# Fitting a nanobody to a Streptomyces carrier domain

The target is a carrier domain-containing protein from Streptomyces, possibly just one domain of it. Its binding site is mostly helical, mixing hydrophobic and charged side chains.

Target sequence: MEYLGATVEELRELPPHEFRKAVEALVAQEFRTALYMTEDEELPLDVGFFDLGLTSLRLSDIKQVLETRLQQEIDIAVLFRRPTVGQLIDYLSGE

Starting nanobody: EVQLVESGGGLVQAGGSLRLSCVASGIILGEELMAWYRQPPGNERDWVATIDGDDTRYADSVKGRFTVSRDNAKNTLYLQMNSLEPEDTATYYCWDIDKEIWGQGTLVTVSS

Predicted complex (target, then binder):
Amino acid sequence: MEYLGATVEELRELPPHEFRKAVEALVAQEFRTALYMTEDEELPLDVGFFDLGLTSLRLSDIKQVLETRLQQEIDIAVLFRRPTVGQLIDYLSGE
Amino acid sequence: EVQLVESGGGLVQAGGSLRLSCVASGIILGEELMAWYRQPPGNERDWVATIDGDDTRYADSVKGRFTVSRDNAKNTLYLQMNSLEPEDTATYYCWDIDKEIWGQGTLVTVSS
Repeated sequence: MEYLGATVEELRELPPHEFRKAVEALVAQEFRTALYMTEDEELPLDVGFFDLGLTSLRLSDIKQVLETRLQQEIDIAVLFRRPTVGQLIDYLSGE
Repeated sequence: EVQLVESGGGLVQAGGSLRLSCVASGIILGEELMAWYRQPPGNERDWVATIDGDDTRYADSVKGRFTVSRDNAKNTLYLQMNSLEPEDTATYYCWDIDKEIWGQGTLVTVSS
């Protein structure tokens, strides 16, 4: 199953390991887009969102897209307590 | 009524120091997730620092020059600003992220 095109219903039917991979793909896509990264560029998973060069507005846009795709509210405090892409993936994957 | 009130802003020469205060009323800051933001003239608000309990994080542009702290006995969040530069000129805001409450800001002007 191609994760980036899956509905939330299809994602929720996945085994936990595959759900995590789907979350990884979705989150990486949004951050790469916001950072104008190519497919060949490594997305740093352990760098703070603002240290990557994101503005608060751009980060808010990413949050909204992810909430829509996953049908899951993301508390704004989460982005400050878990301020890296890797930590956000962990949070969204249920870890 | 819950309020955050910043103070301590003013005019300072480059290389100088200022200490900003953010006094809370109607809530107890305790271990609240708090941040300092600043808004340079004509620009968007930029993140400066976050404090979560005892853990602090800083924007790269202020690391080593700015220190956030809190004094729970006074229900106050502080921002110590050293080695100030003209690009630090901004209105500074404190934000209680957990309660979603902003202060009204205090202006800092750094002259060359």

Numbering runs sequentially along each chain, without an antibody scheme. Initially, binder Leu33, Tyr37, Trp95 and Ile97 surround target Phe80, while binder Trp47 rests on target Phe50.

All structures and changes in binding are computational predictions, unconfirmed by measurement. Each candidate is built from and compared with the baseline, the best design so far.

## CDR2 and its neighbours

The first candidate is p.Asp52Glu + p.Tyr58Lys. Binder Asp52 forms a salt bridge with target Arg81, while Tyr58 has no steady partner. The pair is predicted to boost binding and becomes the baseline. Glu52 keeps the bridge, Lys58 grazes target Asp51, and binder Leu33 leaves target Phe80. Glutamate's longer reach or lysine's complementary charge could explain the gain.

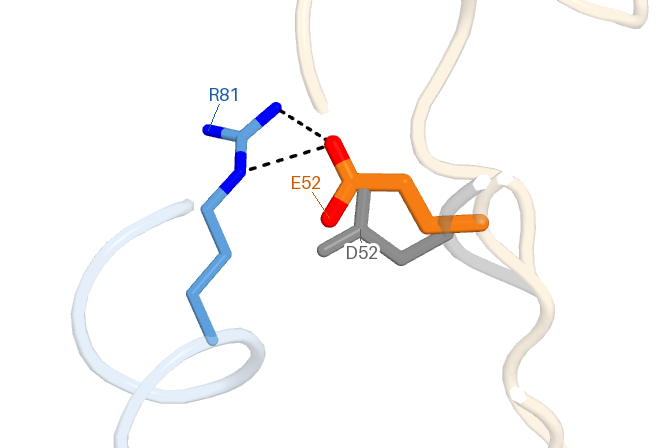
Binder p.Asp52Glu beside target Arg81, with the old side chain gray, the new one orange and the target blue. Throughout, dashed lines are the polar contacts of just the one model drawn; a bond that most other predictions lack is treated as absent in the text.

Next comes p.Leu33Ile + p.Arg57Gln. Leu33, in CDR1, lies against target Ala77 and Arg81, and Arg57 against target Pro83. Binding is predicted to diminish sharply. No reliable pose emerges, so contacts cannot explain why.

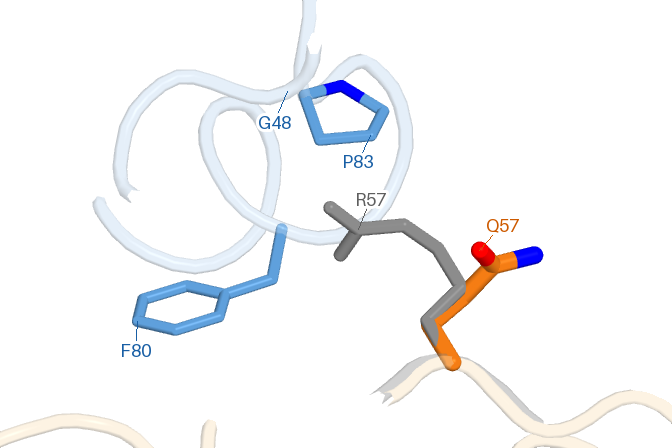
Binder p.Arg57Gln overlaid on the baseline pose, near target Gly48, Phe80 and Pro83.

In p.Thr50Leu + p.Arg57Tyr, the outgoing threonine skims target Phe80 and the arginine meets target Pro83. This is predicted to be very harmful. The binder cannot be confidently placed, perhaps because the bulky replacements crowd the interface.

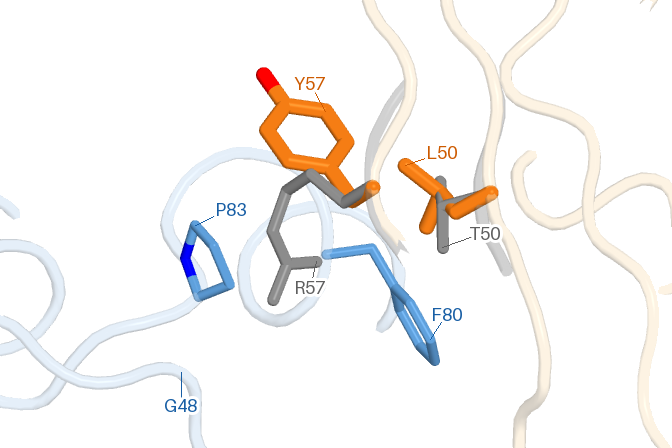
Binder p.Thr50Leu + p.Arg57Tyr overlaid on the baseline pose, near target Gly48, Phe80 and Pro83.

## Between target Phe50 and Ala77

With p.Ala59His + p.Asp98Glu, both CDR2 and CDR3 change. Ala59 brushes target Asp51, and Asp98 forms a salt bridge with target Arg81. The combination is predicted to be helpful and is carried forward.

His59 lies against target Phe50 and hydrogen-bonds to its backbone. Glu98 keeps the bridge and gains contact with target Ala77, which binder Ile97 loses. The new contacts plausibly outweigh repulsion between Glu98 and nearby target Asp75.

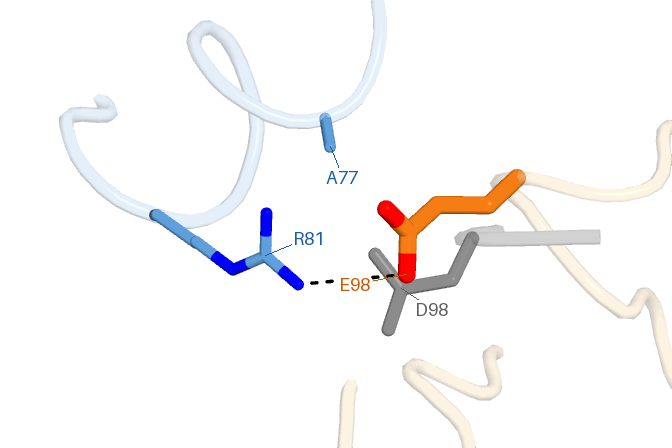
Binder p.Asp98Glu with target Ala77 and Arg81.

Candidate p.Arg57Gly + p.Lys58Arg replaces the arginine on target Pro83 and the lysine at the edge of target Asp51. It is predicted to diminish binding greatly. There is no dependable pose, though glycine may both remove packing and loosen the backbone.

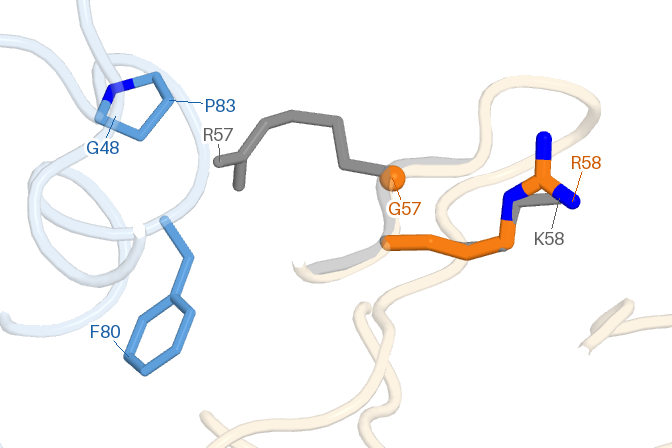
Binder p.Arg57Gly + p.Lys58Arg overlaid on the baseline pose, near target Gly48, Phe80 and Pro83.

In p.Arg57Gly + p.Ile97Leu, the old side chains touch target Pro83 and Phe80, respectively. The predicted effect is severely harmful. With the binding geometry unresolved, neither substitution can be singled out.

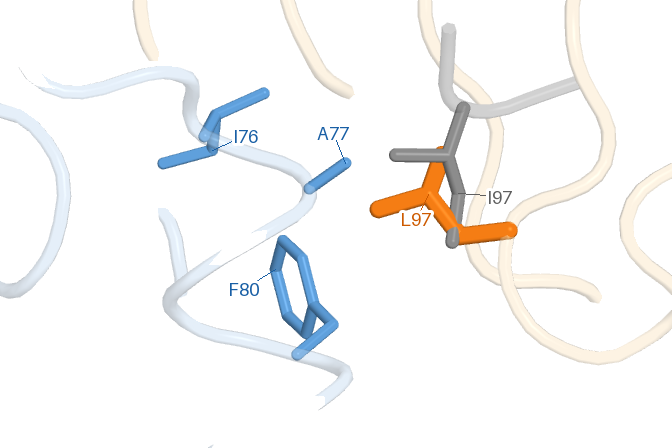
Binder p.Ile97Leu with target Ile76, Ala77 and Phe80.

Then p.Lys58Leu + p.Ile97Leu alters the light touch on target Asp51 and the packing against target Phe80. Predicted binding diminishes steeply, and no convincing complex forms. Leucine's different branching may fit poorly at 97, but losing the lysine could also matter.

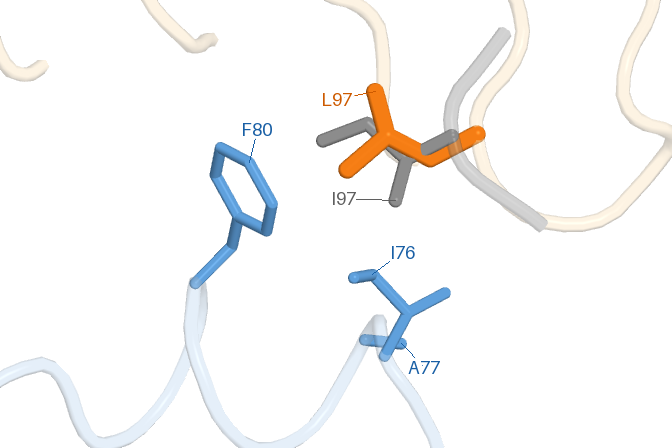
Target Ile76, Ala77 and Phe80 around binder p.Ile97Leu.

## Around target Arg81

Candidate p.Glu52Thr + p.Arg57Thr exchanges a salt-bridge partner of target Arg81 and the residue covering target Pro83. It is predicted to be very harmful. Thr52 only grazes Arg81, and Thr57 finds no lasting contact. Those losses probably dominate, even though binder Glu98 no longer sits close to target Asp75.

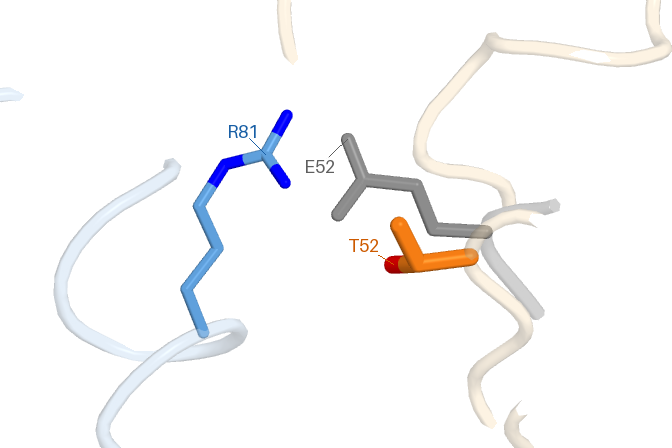
Binder p.Glu52Thr beside target Arg81.

In p.Leu33Arg + p.Glu98Tyr, both outgoing residues touch target Ala77 and Arg81, the glutamate through a salt bridge to the latter. Binding is predicted to diminish drastically. No trustworthy pose results, but adding a positive charge and removing a negative one beside an arginine is likely unfavorable.

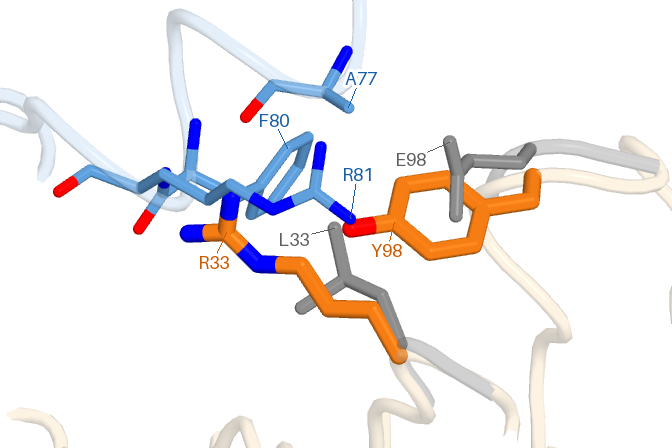
Binder p.Leu33Arg + p.Glu98Tyr overlaid on the baseline pose, near target Ala77, Phe80 and Arg81.

Next, p.Lys58Asn + p.Glu98Ala replaces the lysine near target Asp51 and the glutamate beside target Asp75, Ala77 and Arg81. This is predicted to be harmful. Neither new residue holds a steady contact. Binder Arg57 gains a hydrogen bond to the backbone of target Phe80, apparently too little compensation.

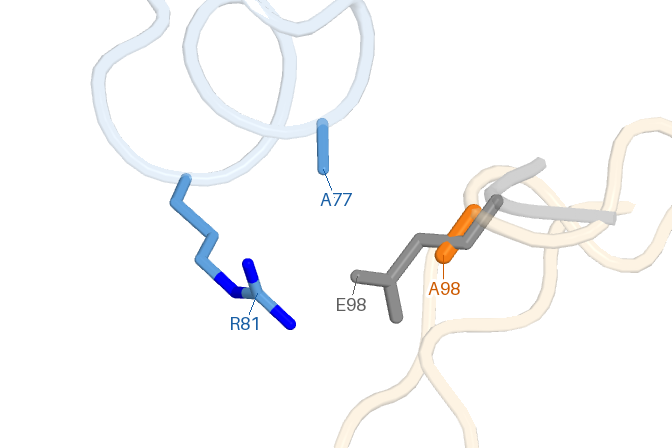
Binder p.Glu98Ala with target Ala77 and Arg81.

Candidate p.Leu33Met + p.Ile97Val changes the leucine on target Ala77 and Arg81 and the isoleucine on target Phe80. It is predicted to diminish binding. Yet Met33 keeps both partners and adds Phe80, while Val97 still reaches that ring, so the contacts leave the decline unexplained.

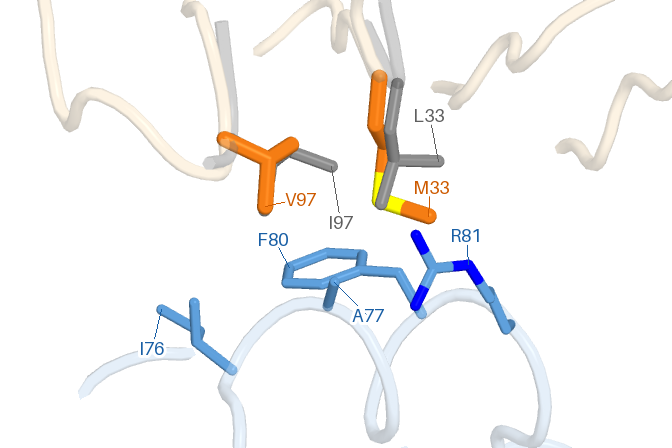
Binder p.Leu33Met + p.Ile97Val with target Ile76, Ala77, Phe80 and Arg81.

With p.Leu33Gln + p.Thr50Ser, the same leucine changes alongside the threonine bordering target Phe80. The prediction is that this is strongly harmful. The binder's placement becomes uncertain, and polar glutamine may be a poor stand-in for leucine against target Ala77.

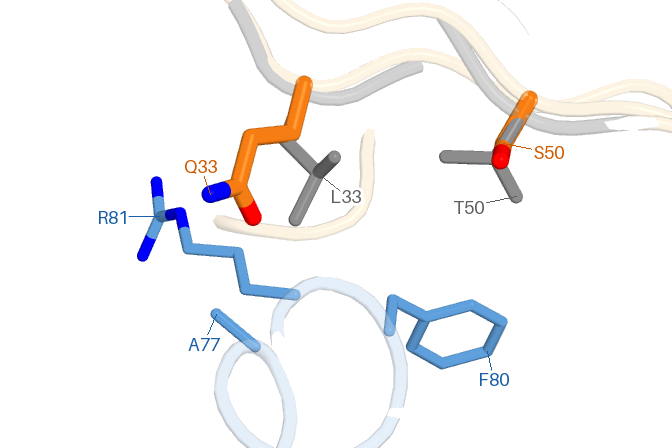
Binder p.Leu33Gln + p.Thr50Ser overlaid on the baseline pose, near target Ala77, Phe80 and Arg81.

## Target Pro83 and the two phenylalanines

In p.Arg57Val + p.Glu100Gln, the outgoing arginine rests on target Pro83, while the glutamate has no steady contact. The pair is predicted to boost binding and becomes the baseline.

Val57 stays on Pro83, and Gln100 brushes target Ile76. Binder Trp47 now also reaches Pro83, and binder Thr50 settles against target Phe80, hydrogen-bonding to its backbone. Binder Glu98 loses its salt bridge to target Arg81. Compact valine may let its neighbours approach more closely, although removing the charge at 100 could contribute.

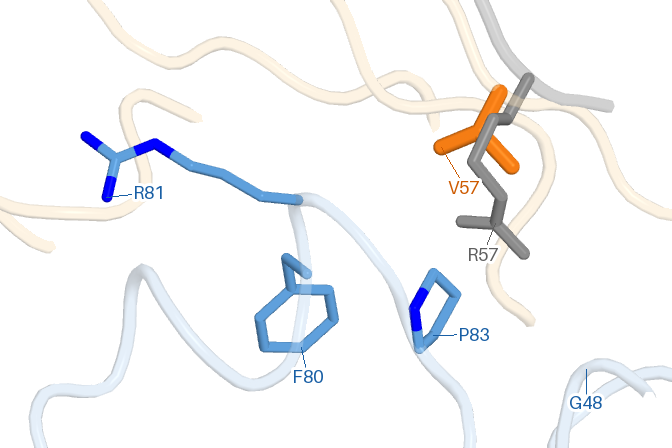
Binder p.Arg57Val with target Gly48, Phe80, Arg81 and Pro83.

Candidate p.Thr50Val + p.Val57Thr swaps the residues touching target Phe80 and Pro83. It is predicted to be very harmful, and yields no reliable pose. Since the shapes are similar, polarity probably matters: position 50 loses its hydroxyl, while 57 gains one where it faced a nonpolar ring.

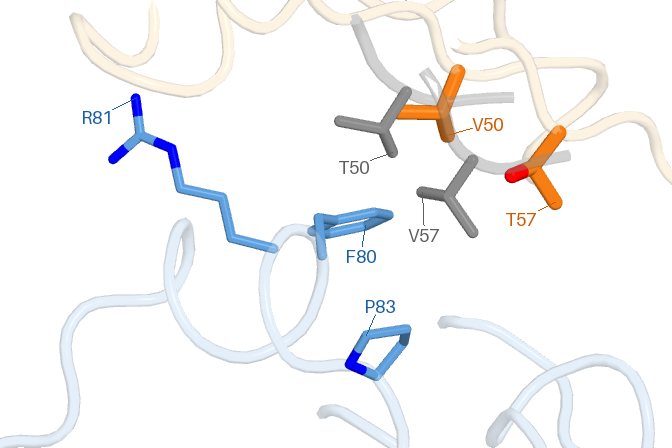
Binder p.Thr50Val + p.Val57Thr with target Phe80, Arg81 and Pro83.

In p.Thr50Trp + p.Trp95Tyr, both original residues contact target Phe80, and Trp95 also meets target Ile76. Binding is predicted to diminish sharply. No credible complex appears. Tryptophan may be too large at 50, or tyrosine may cover too little at 95.

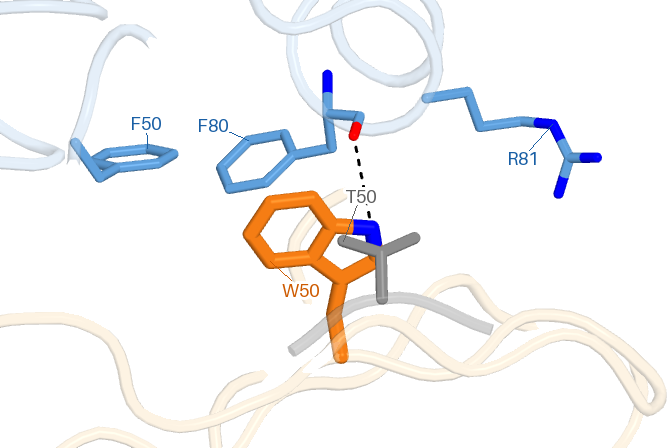
Binder p.Thr50Trp with target Phe50, Phe80 and Arg81.

Candidate p.His59Ala + p.Ile97Val replaces the histidine bonded to target Phe50 and the isoleucine against target Ile76 and Phe80. The predicted effect is strongly harmful. Val97 retains both partners, whereas Ala59 merely skims target Asp51. Losing the Phe50 contacts is a likely cause, though Val97 also appeared in an earlier setback.

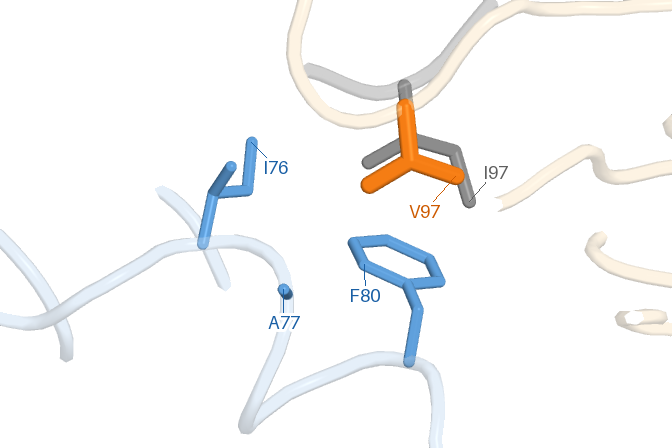
Binder p.Ile97Val with target Ile76, Ala77 and Phe80.

## The whole interface

The best design carries p.Asp52Glu + p.Arg57Val + p.Tyr58Lys + p.Ala59His + p.Asp98Glu + p.Glu100Gln. Together these are predicted to boost binding greatly over the start, with a confidently modelled interface.

Final nanobody: EVQLVESGGGLVQAGGSLRLSCVASGIILGEELMAWYRQPPGNERDWVATIEGDDTVKHDSVKGRFTVSRDNAKNTLYLQMNSLEPEDTATYYCWDIEKQIWGQGTLVTVSS

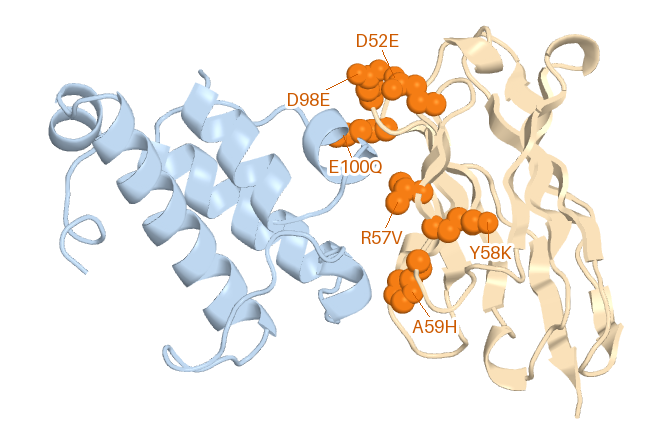
The final complex, with the target pale blue, the binder pale orange and side chains that differ from the start as orange spheres.

The predictions favor a hydrophobic cradle for target Phe80, built from binder Tyr37, Trp47, Trp95 and Ile97, with Leu33 alongside on target Ala77 and Arg81. They also favor residues that both pack and hydrogen-bond to the backbone: binder Thr50 at target Phe80, and binder His59 at target Phe50. Framework Tyr37, Glu44 and Asp60 meet target Ser56, Leu57 and Asp51, respectively, but like Trp47 they are never varied.

Around that core, the preferred binder has an acid at 52 for target Arg81, a compact nonpolar residue at 57 for target Pro83, and a glutamate at 98 reaching target Ala77. The predictions discourage bulky or nonpolar residues at binder position 50, glycine or neutral polar residues at 57, alanine at 59 or 98, and even conservative replacements for Leu33 and Ile97. Because every substitution comes paired with another, these single-position preferences remain inferences.